Interviewer: The target is an HMA domain-containing protein from Pseudomonadota: MSTQTTVKIEGMTCQGCVRSVKTALEQAPGIQSVEVSLERKQADIVFDESLCSLNKIHHIIEEKGFDVQ

The starting antibody Fv, numbered sequentially along each of its heavy (HC) and light (LC) chains, is: VH: QVQLQQPGAELVQPGTSVRLSCKASGYFSDNQALHWVKQRPGQGLEWIGEIYFGNGKTNYNEKFKTKATLTVDKSSSTAYMQLSSLTSEDSAVYYCTRNLGLRRPLAYWGQGTLVTVSA VL: DIQMTQSPASLSASVGETVTITCRASGNINNYLAWYQQKQGKSPQLLVYNTNRLADGVPSRFSGSESGTQYSLKINSLQPEDFGSYYCQHGYSLPLTFGSGTKLELK

Backbone model:
Amino acid sequence: MSTQTTVKIEGMTCQGCVRSVKTALEQAPGIQSVEVSLERKQADIVFDESLCSLNKIHHIIEEKGFDVQ
Amino acid sequence: QVQLQQPGAELVQPGTSVRLSCKASGYFSDNQALHWVKQRPGQGLEWIGEIYFGNGKTNYNEKFKTKATLTVDKSSSTAYMQLSSLTSEDSAVYYCTRNLGLRRPLAYWGQGTLVTVSA
Amino acid sequence: DIQMTQSPASLSASVGETVTITCRASGNINNYLAWYQQKQGKSPQLLVYNTNRLADGVPSRFSGSESGTQYSLKINSLQPEDFGSYYCQHGYSLPLTFGSGTKLELK
Repeated sequence: MSTQTTVKIEGMTCQGCVRSVKTALEQAPGIQSVEVSLERKQADIVFDESLCSLNKIHHIIEEKGFDVQ
Repeated sequence: QVQLQQPGAELVQPGTSVRLSCKASGYFSDNQALHWVKQRPGQGLEWIGEIYFGNGKTNYNEKFKTKATLTVDKSSSTAYMQLSSLTSEDSAVYYCTRNLGLRRPLAYWGQGTLVTVSA
Repeated sequence: DIQMTQSPASLSASVGETVTITCRASGNINNYLAWYQQKQGKSPQLLVYNTNRLADGVPSRFSGSESGTQYSLKINSLQPEDFGSYYCQHGYSLPLTFGSGTKLELK
């Protein structure tokens, strides 16, 4: 089942940060689409809950050096 | 997949210096520093300082500012801490560790290097 | 500098019991609070960060909470692997500081 979520992200300051987050999330099992916005300080993610969780998504973002809200 | 490798032990003499190493694998973002933490036997944890691989910027705990010097070698992905003028109070386990994000939880730890200062 | 006052220093408990360890910050740390477990002879391991977020792989019997400048780690239904030392740490400002630790021992 697909779930859509928005994750607020602190600490992104450039497009390199955006690419880092987008690439990391896209490589995770169960992630169907990812849009990361520097201006809105967020990622919009569609994922399959049977393969991935919101907690896992949060950890992936945090591993890149950012905080999630 | 972040790993921090430290040598297990160093036996050193009082009054000398020692340089401890911490080899890091994986990328550090601009928000992630390599930190050093001291733990004397049977005692708690003390933050010594941090260093960033990208620009070599350091921040020190004032208590350790004259004791410890932090450097990095970007080409080998290795951080170093030099401890100077060793005394028995410097005998401890020294950990390197990396923070996760801006709120500085220390998510990855090396195995620690036991420094023994003996006459 | 912000100091973390951790209590108790030691605690004896049986498997299956619920325990709570506390840390009080000497100033505002904006919930930038982490908890670590350290087994004898091992490196500290991150358990909880940002006050109440479980690190990857940490069982749900661990939980963190806050009230003002007081922060708590609760361990429900203790397991044999939970015995060891626990430390809090703030990340709000430099220097980072740790609580003095709590040694959790099998009764």

Designer: All structures and binding changes here are computed predictions, not measurements.

Interviewer: I'm tempted to drop the design with HC Leu102 to Glu and HC Tyr108 to Gly. Would I miss a better binder?

Designer: No, predicted binding falls sharply. HC Leu102 rests against target Glu10 and Asp67, and HC Tyr108 hydrogen-bonds to target Glu63. The variant cannot be placed reliably, perhaps because it sets an acid beside acids while removing the tyrosine ring.

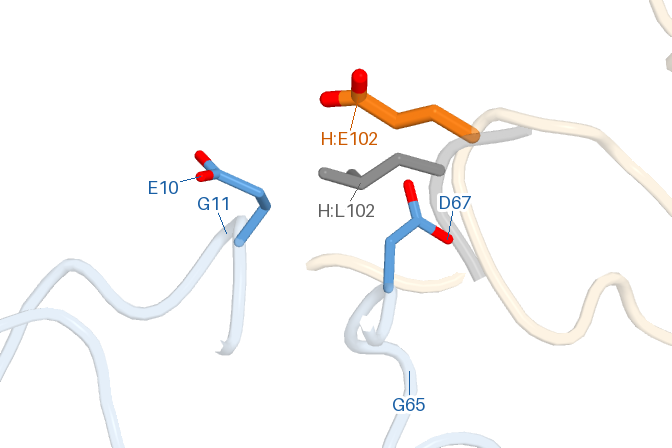
HC Leu102 to Glu is shown near target Glu10 and Asp67, with the old side chain gray, the new one orange and target residues blue. Dashes in these pictures mark polar contacts in a single prediction; the discussion ignores those that don't recur across predictions.

Interviewer: Does HC Ser29 to Thr make the binder less sticky?

Designer: Yes, it is predicted to be less sticky. Threonine keeps the hydrogen bond to the backbone of target Lys64 and adds packing there, but HC Arg103 loses its salt bridge to target Glu10, which may outweigh that gain.

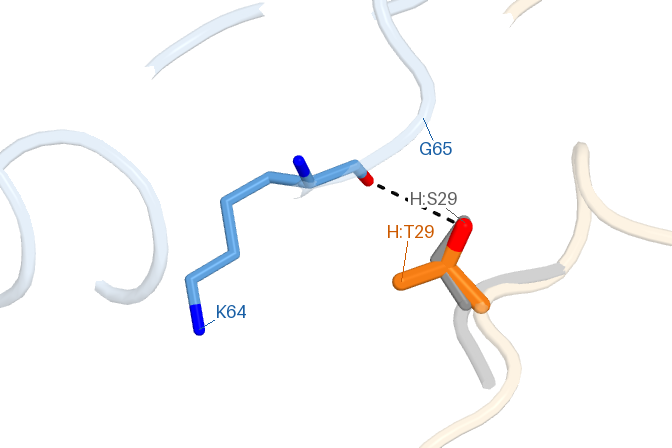
HC Ser29 to Thr is shown beside target Lys64 and Gly65.

Interviewer: Is HC Gly101 to Gln better than the template, our best design so far?

Designer: No, it is a far poorer predicted binder. The glycine only grazes target Gly65, Phe66 and Asp67. With glutamine, no dependable binding arrangement emerges, so its side chain may be too long for this spot.

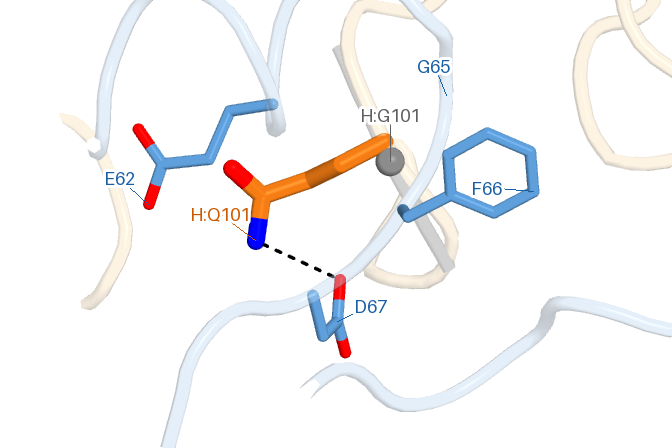
HC Gly101 to Gln is shown with target Glu62, Gly65, Phe66 and Asp67.

Interviewer: Which binds more tightly, the template or a design with HC Leu34 to Met, HC Pro105 to Leu and LC Asn31 to Asp?

Designer: The template, by a wide predicted margin. None of these positions steadily touches the target, before or after. Yet HC Ser29, Asn31 and Arg98 lose contacts with target Lys64, Gly65 and Glu63, respectively, while LC Asp56 gains a salt bridge to target Lys56. The swaps may shift the loops indirectly.

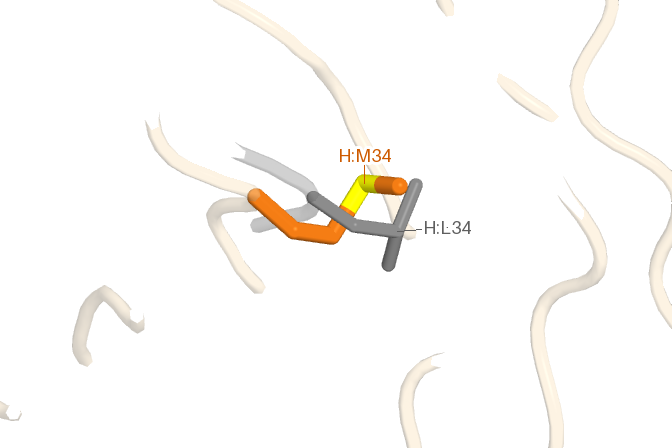
HC Leu34 to Met is shown with no target residue close enough to draw.

Interviewer: Do HC Gln32 to Asn, HC Leu102 to Arg and LC Asn52 to Lys give the target a stronger partner?

Designer: No, a much weaker one is expected. HC Gln32 hydrogen-bonds to the backbone of target Glu63, which the shorter asparagine might not reach. The packing leucine also goes, while LC Asn52 has no steady contact to lose. The new complex is too uncertain to single out a cause.

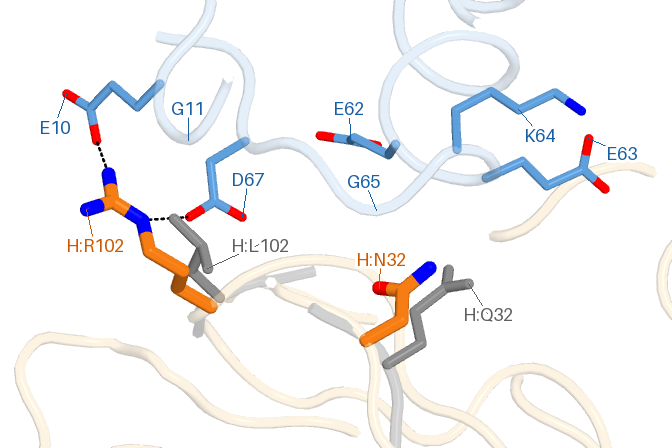
HC Leu102 to Arg and Gln32 to Asn are shown with target Glu10, Glu63, Gly65 and Asp67.

Interviewer: Would I miss a better binder by dropping the design with HC Arg98 to Tyr, Leu102 to Trp and Tyr108 to Arg?

Designer: No, drop it; computed binding declines steeply, with no trustworthy fit. In the template, HC Arg98 forms a salt bridge with target Glu63 and HC Tyr108 hydrogen-bonds to it. Replacing both may undo that grip, and tryptophan may crowd the leucine's site.

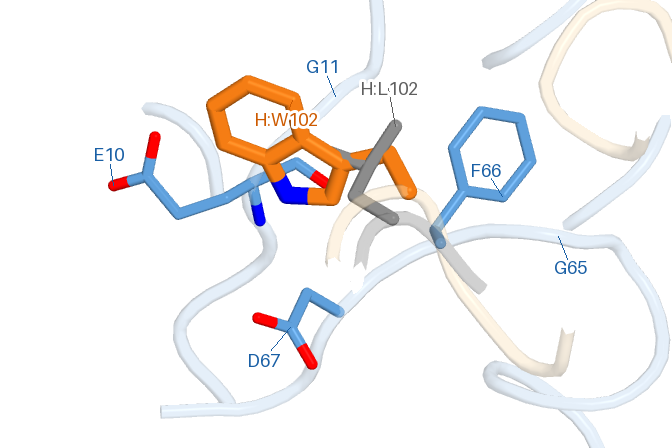
HC Leu102 to Trp is shown near target Glu10, Phe66 and Asp67.

Interviewer: With HC Leu100 to Gly, HC Tyr108 to Val and LC Arg53 to Tyr, is the binder less sticky?

Designer: Yes, far less in the prediction. HC Leu100 and Tyr108 lie against target Glu63, and LC Arg53 pairs with target Glu62. The new contacts are unresolved, but removing both packing and charge from this acidic stretch of helix probably hurts.

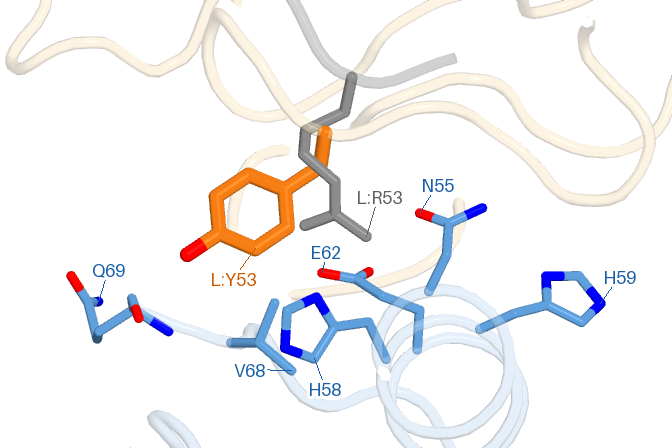
LC Arg53 to Tyr is shown with target His58, His59 and Glu62.

Interviewer: Is the version with HC Leu102 to Lys and LC Gly91 to Ser better than the template?

Designer: No, it is modelled as a poorer binder, so the starting design remains the template. Lysine keeps the backbone hydrogen bond to target Asp67 but loses leucine's packing on target Glu10 and Asp67, suggesting that opposite charge is not enough here. LC position 91 makes no steady contact either way.

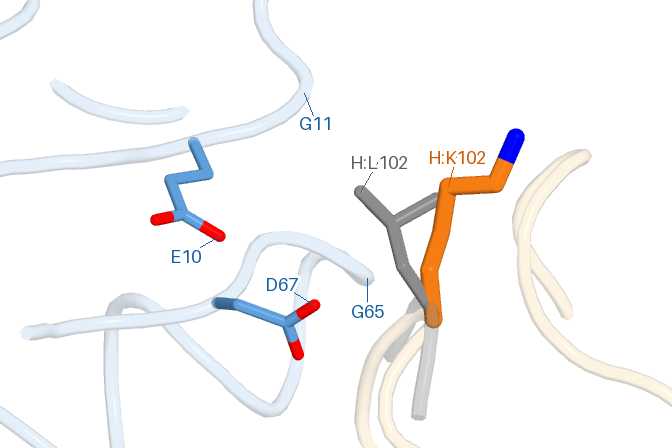
HC Leu102 to Lys is shown near target Glu10 and Asp67.

Interviewer: Compare the template with a design carrying HC Leu100 to Lys, HC Gly101 to Ala and LC Asp56 to Leu. Which binds more tightly?

Designer: The variant is predicted to, and it becomes the template. HC Lys100 hydrogen-bonds to target His59 and forms a salt bridge with target Glu63. HC Ala101 nestles against target Glu62, and LC Leu56 lies against target His59, which the aspartate only brushes. HC Leu102 also reaches target Phe66. A closer fit may explain the gain, though no swap earns the credit alone.

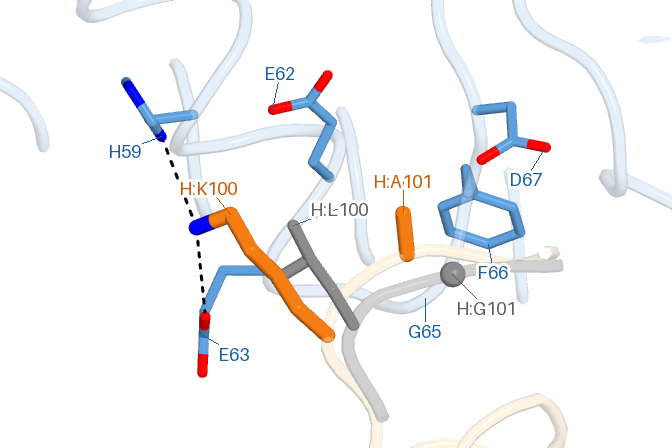
HC Leu100 to Lys and Gly101 to Ala are shown with target His59, Glu62 and Glu63.

Interviewer: Do HC Lys100 to Asn and Leu102 to Arg make a stronger partner than this template?

Designer: No, a far weaker predicted partner. HC Asn100 touches target Glu63 but lacks lysine's salt bridge and hydrogen bond. HC Arg102 gains a salt bridge to target Asp67 but packs less widely, and HC Arg103 loses its bridge to target Glu10. The new charge pair apparently cannot cover those losses.

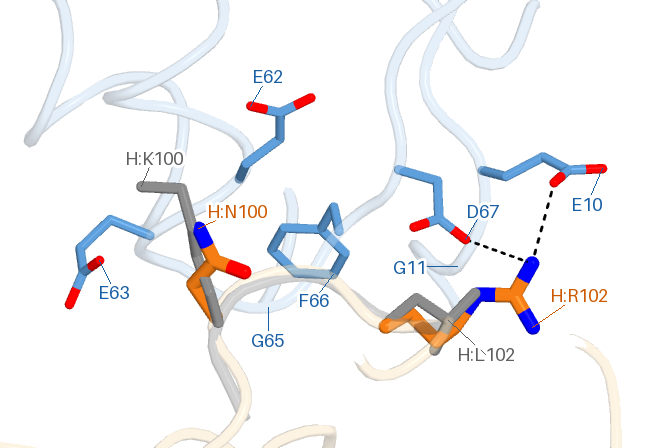
HC Leu102 to Arg and Lys100 to Asn are shown with target Glu10, Glu63, Phe66 and Asp67.

Interviewer: If I drop LC Arg53 to Glu, do I miss a better binder?

Designer: No, predicted binding is much worse. The arginine hydrogen-bonds to target His58 and forms a salt bridge with target Glu62. The variant finds no convincing placement, plausibly because glutamate turns that attraction into repulsion.

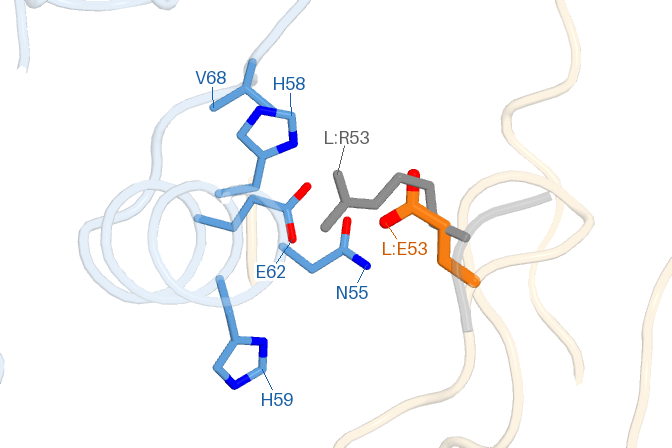
LC Arg53 to Glu is shown near target Asn55, His58 and Glu62.

Interviewer: Does the binder become less sticky with HC Ala101 to Asn and Leu102 to Met?

Designer: No, it is modelled as stickier, and both swaps enter the template. Where alanine leans on target Glu62, asparagine meets target Gly65 and Phe66, hydrogen-bonding to the latter's backbone and to target Asp67. Methionine lies against target Gly11 and Asp67 and keeps the backbone bond, although LC Arg53 stops packing against target His58. A short amide beside a flexible, nonpolar chain seems to suit these target loops.

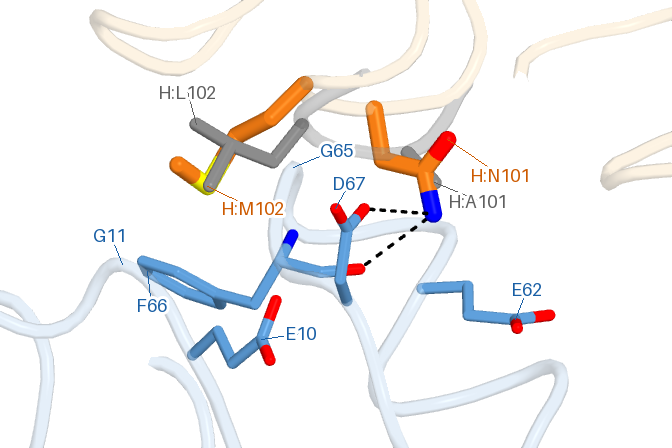
HC Leu102 to Met and Ala101 to Asn are shown with target Gly11, Gly65, Phe66 and Asp67.

Interviewer: Is the HC Arg103 to Ile version a better binder than the template?

Designer: No, it is predicted to be far poorer. Arginine packs against target Asp67 and pairs with its charge, whereas isoleucine scarcely reaches it. HC Asn101 gains contact with target Glu62, but the lost salt bridge probably matters more.

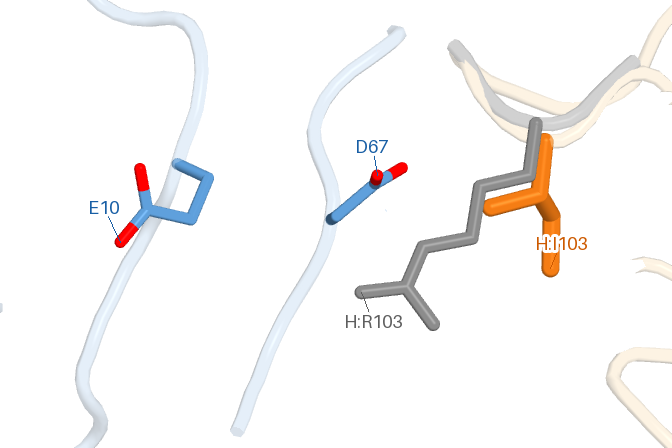
HC Arg103 to Ile is shown with target Glu10 and Asp67.

Interviewer: Which holds more tightly, the template or a design with HC Tyr27 to Arg, HC Met102 to Tyr and LC Tyr49 to Lys?

Designer: The template is expected to, by far. HC Tyr27 rests on target Lys64, while the framework residue LC Tyr49 covers target His59 and hydrogen-bonds to target Glu62. Losing these rings and methionine's fit could each contribute, but the variant's contacts are too uncertain to tell.

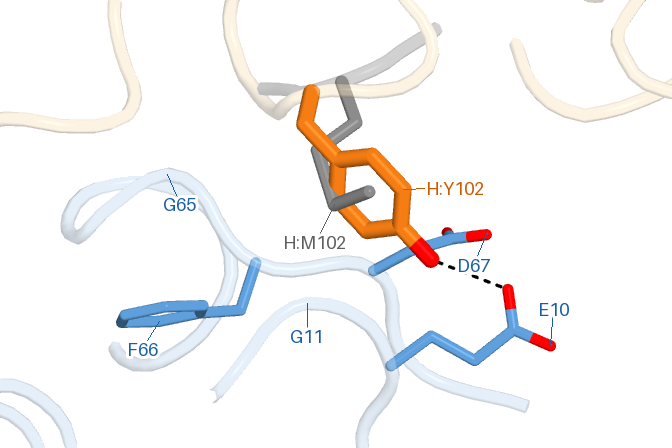
HC Met102 to Tyr is shown near target Gly11, Phe66 and Asp67.

Interviewer: Does HC Lys100 to Phe give the target a stronger partner?

Designer: Yes, a stronger predicted partner, so the swap stays. In this template, lysine only packs against target Glu62, while phenylalanine spans target Glu62 and Glu63, probably covering their side-chain carbons. HC Arg98 gains a hydrogen bond to the backbone of target Glu63, and HC Met102 reaches target Phe66. HC Asn101 shifts from target Gly65 and Phe66 to Glu62.

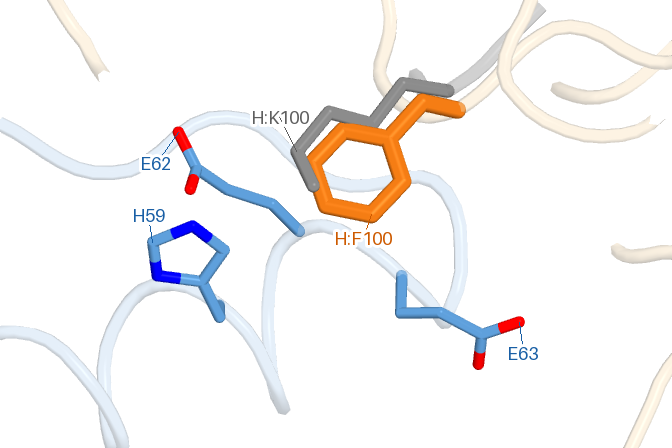
HC Lys100 to Phe is shown with target His59, Glu62 and Glu63.

Interviewer: Which design is best overall?

Designer: The one carrying HC Phe100, Asn101 and Met102 with LC Leu56. Its interface is confidently modelled, and its predicted binding is far better than the starting design's: VH: QVQLQQPGAELVQPGTSVRLSCKASGYFSDNQALHWVKQRPGQGLEWIGEIYFGNGKTNYNEKFKTKATLTVDKSSSTAYMQLSSLTSEDSAVYYCTRNFNMRRPLAYWGQGTLVTVSA VL: DIQMTQSPASLSASVGETVTITCRASGNINNYLAWYQQKQGKSPQLLVYNTNRLALGVPSRFSGSESGTQYSLKINSLQPEDFGSYYCQHGYSLPLTFGSGTKLELK

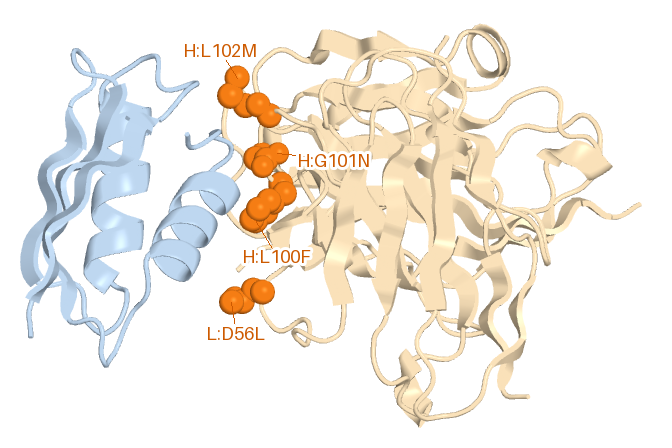
The final complex shows the target in pale blue, the binder in pale orange and side chains that differ from the start as orange spheres.

Interviewer: What does this target want from a binder?

Designer: The predictions favor arginines facing its acids: LC Arg53 at target Glu62, HC Arg98 at target Glu63 and HC Arg103 at target Asp67. Single swaps support LC Arg53 and HC Arg103 most directly. LC Tyr49 and HC Tyr108 add rings and hydrogen bonds along the helix, while polar HC Ser29, Asn31 and Gln32 hold the target's backbone.

Among these, the predictions favor an aromatic ring at HC 100, a compact residue such as asparagine at HC 101, flexible, nonpolar methionine at HC 102 and leucine at LC 56, though the last three rest on combined swaps. They disfavor glutamine at HC 101, threonine at HC 29 and replacing the anchoring arginines. Charged or aromatic residues at HC 102 and loss of the contact tyrosines also look unfavorable, although these always come with other swaps.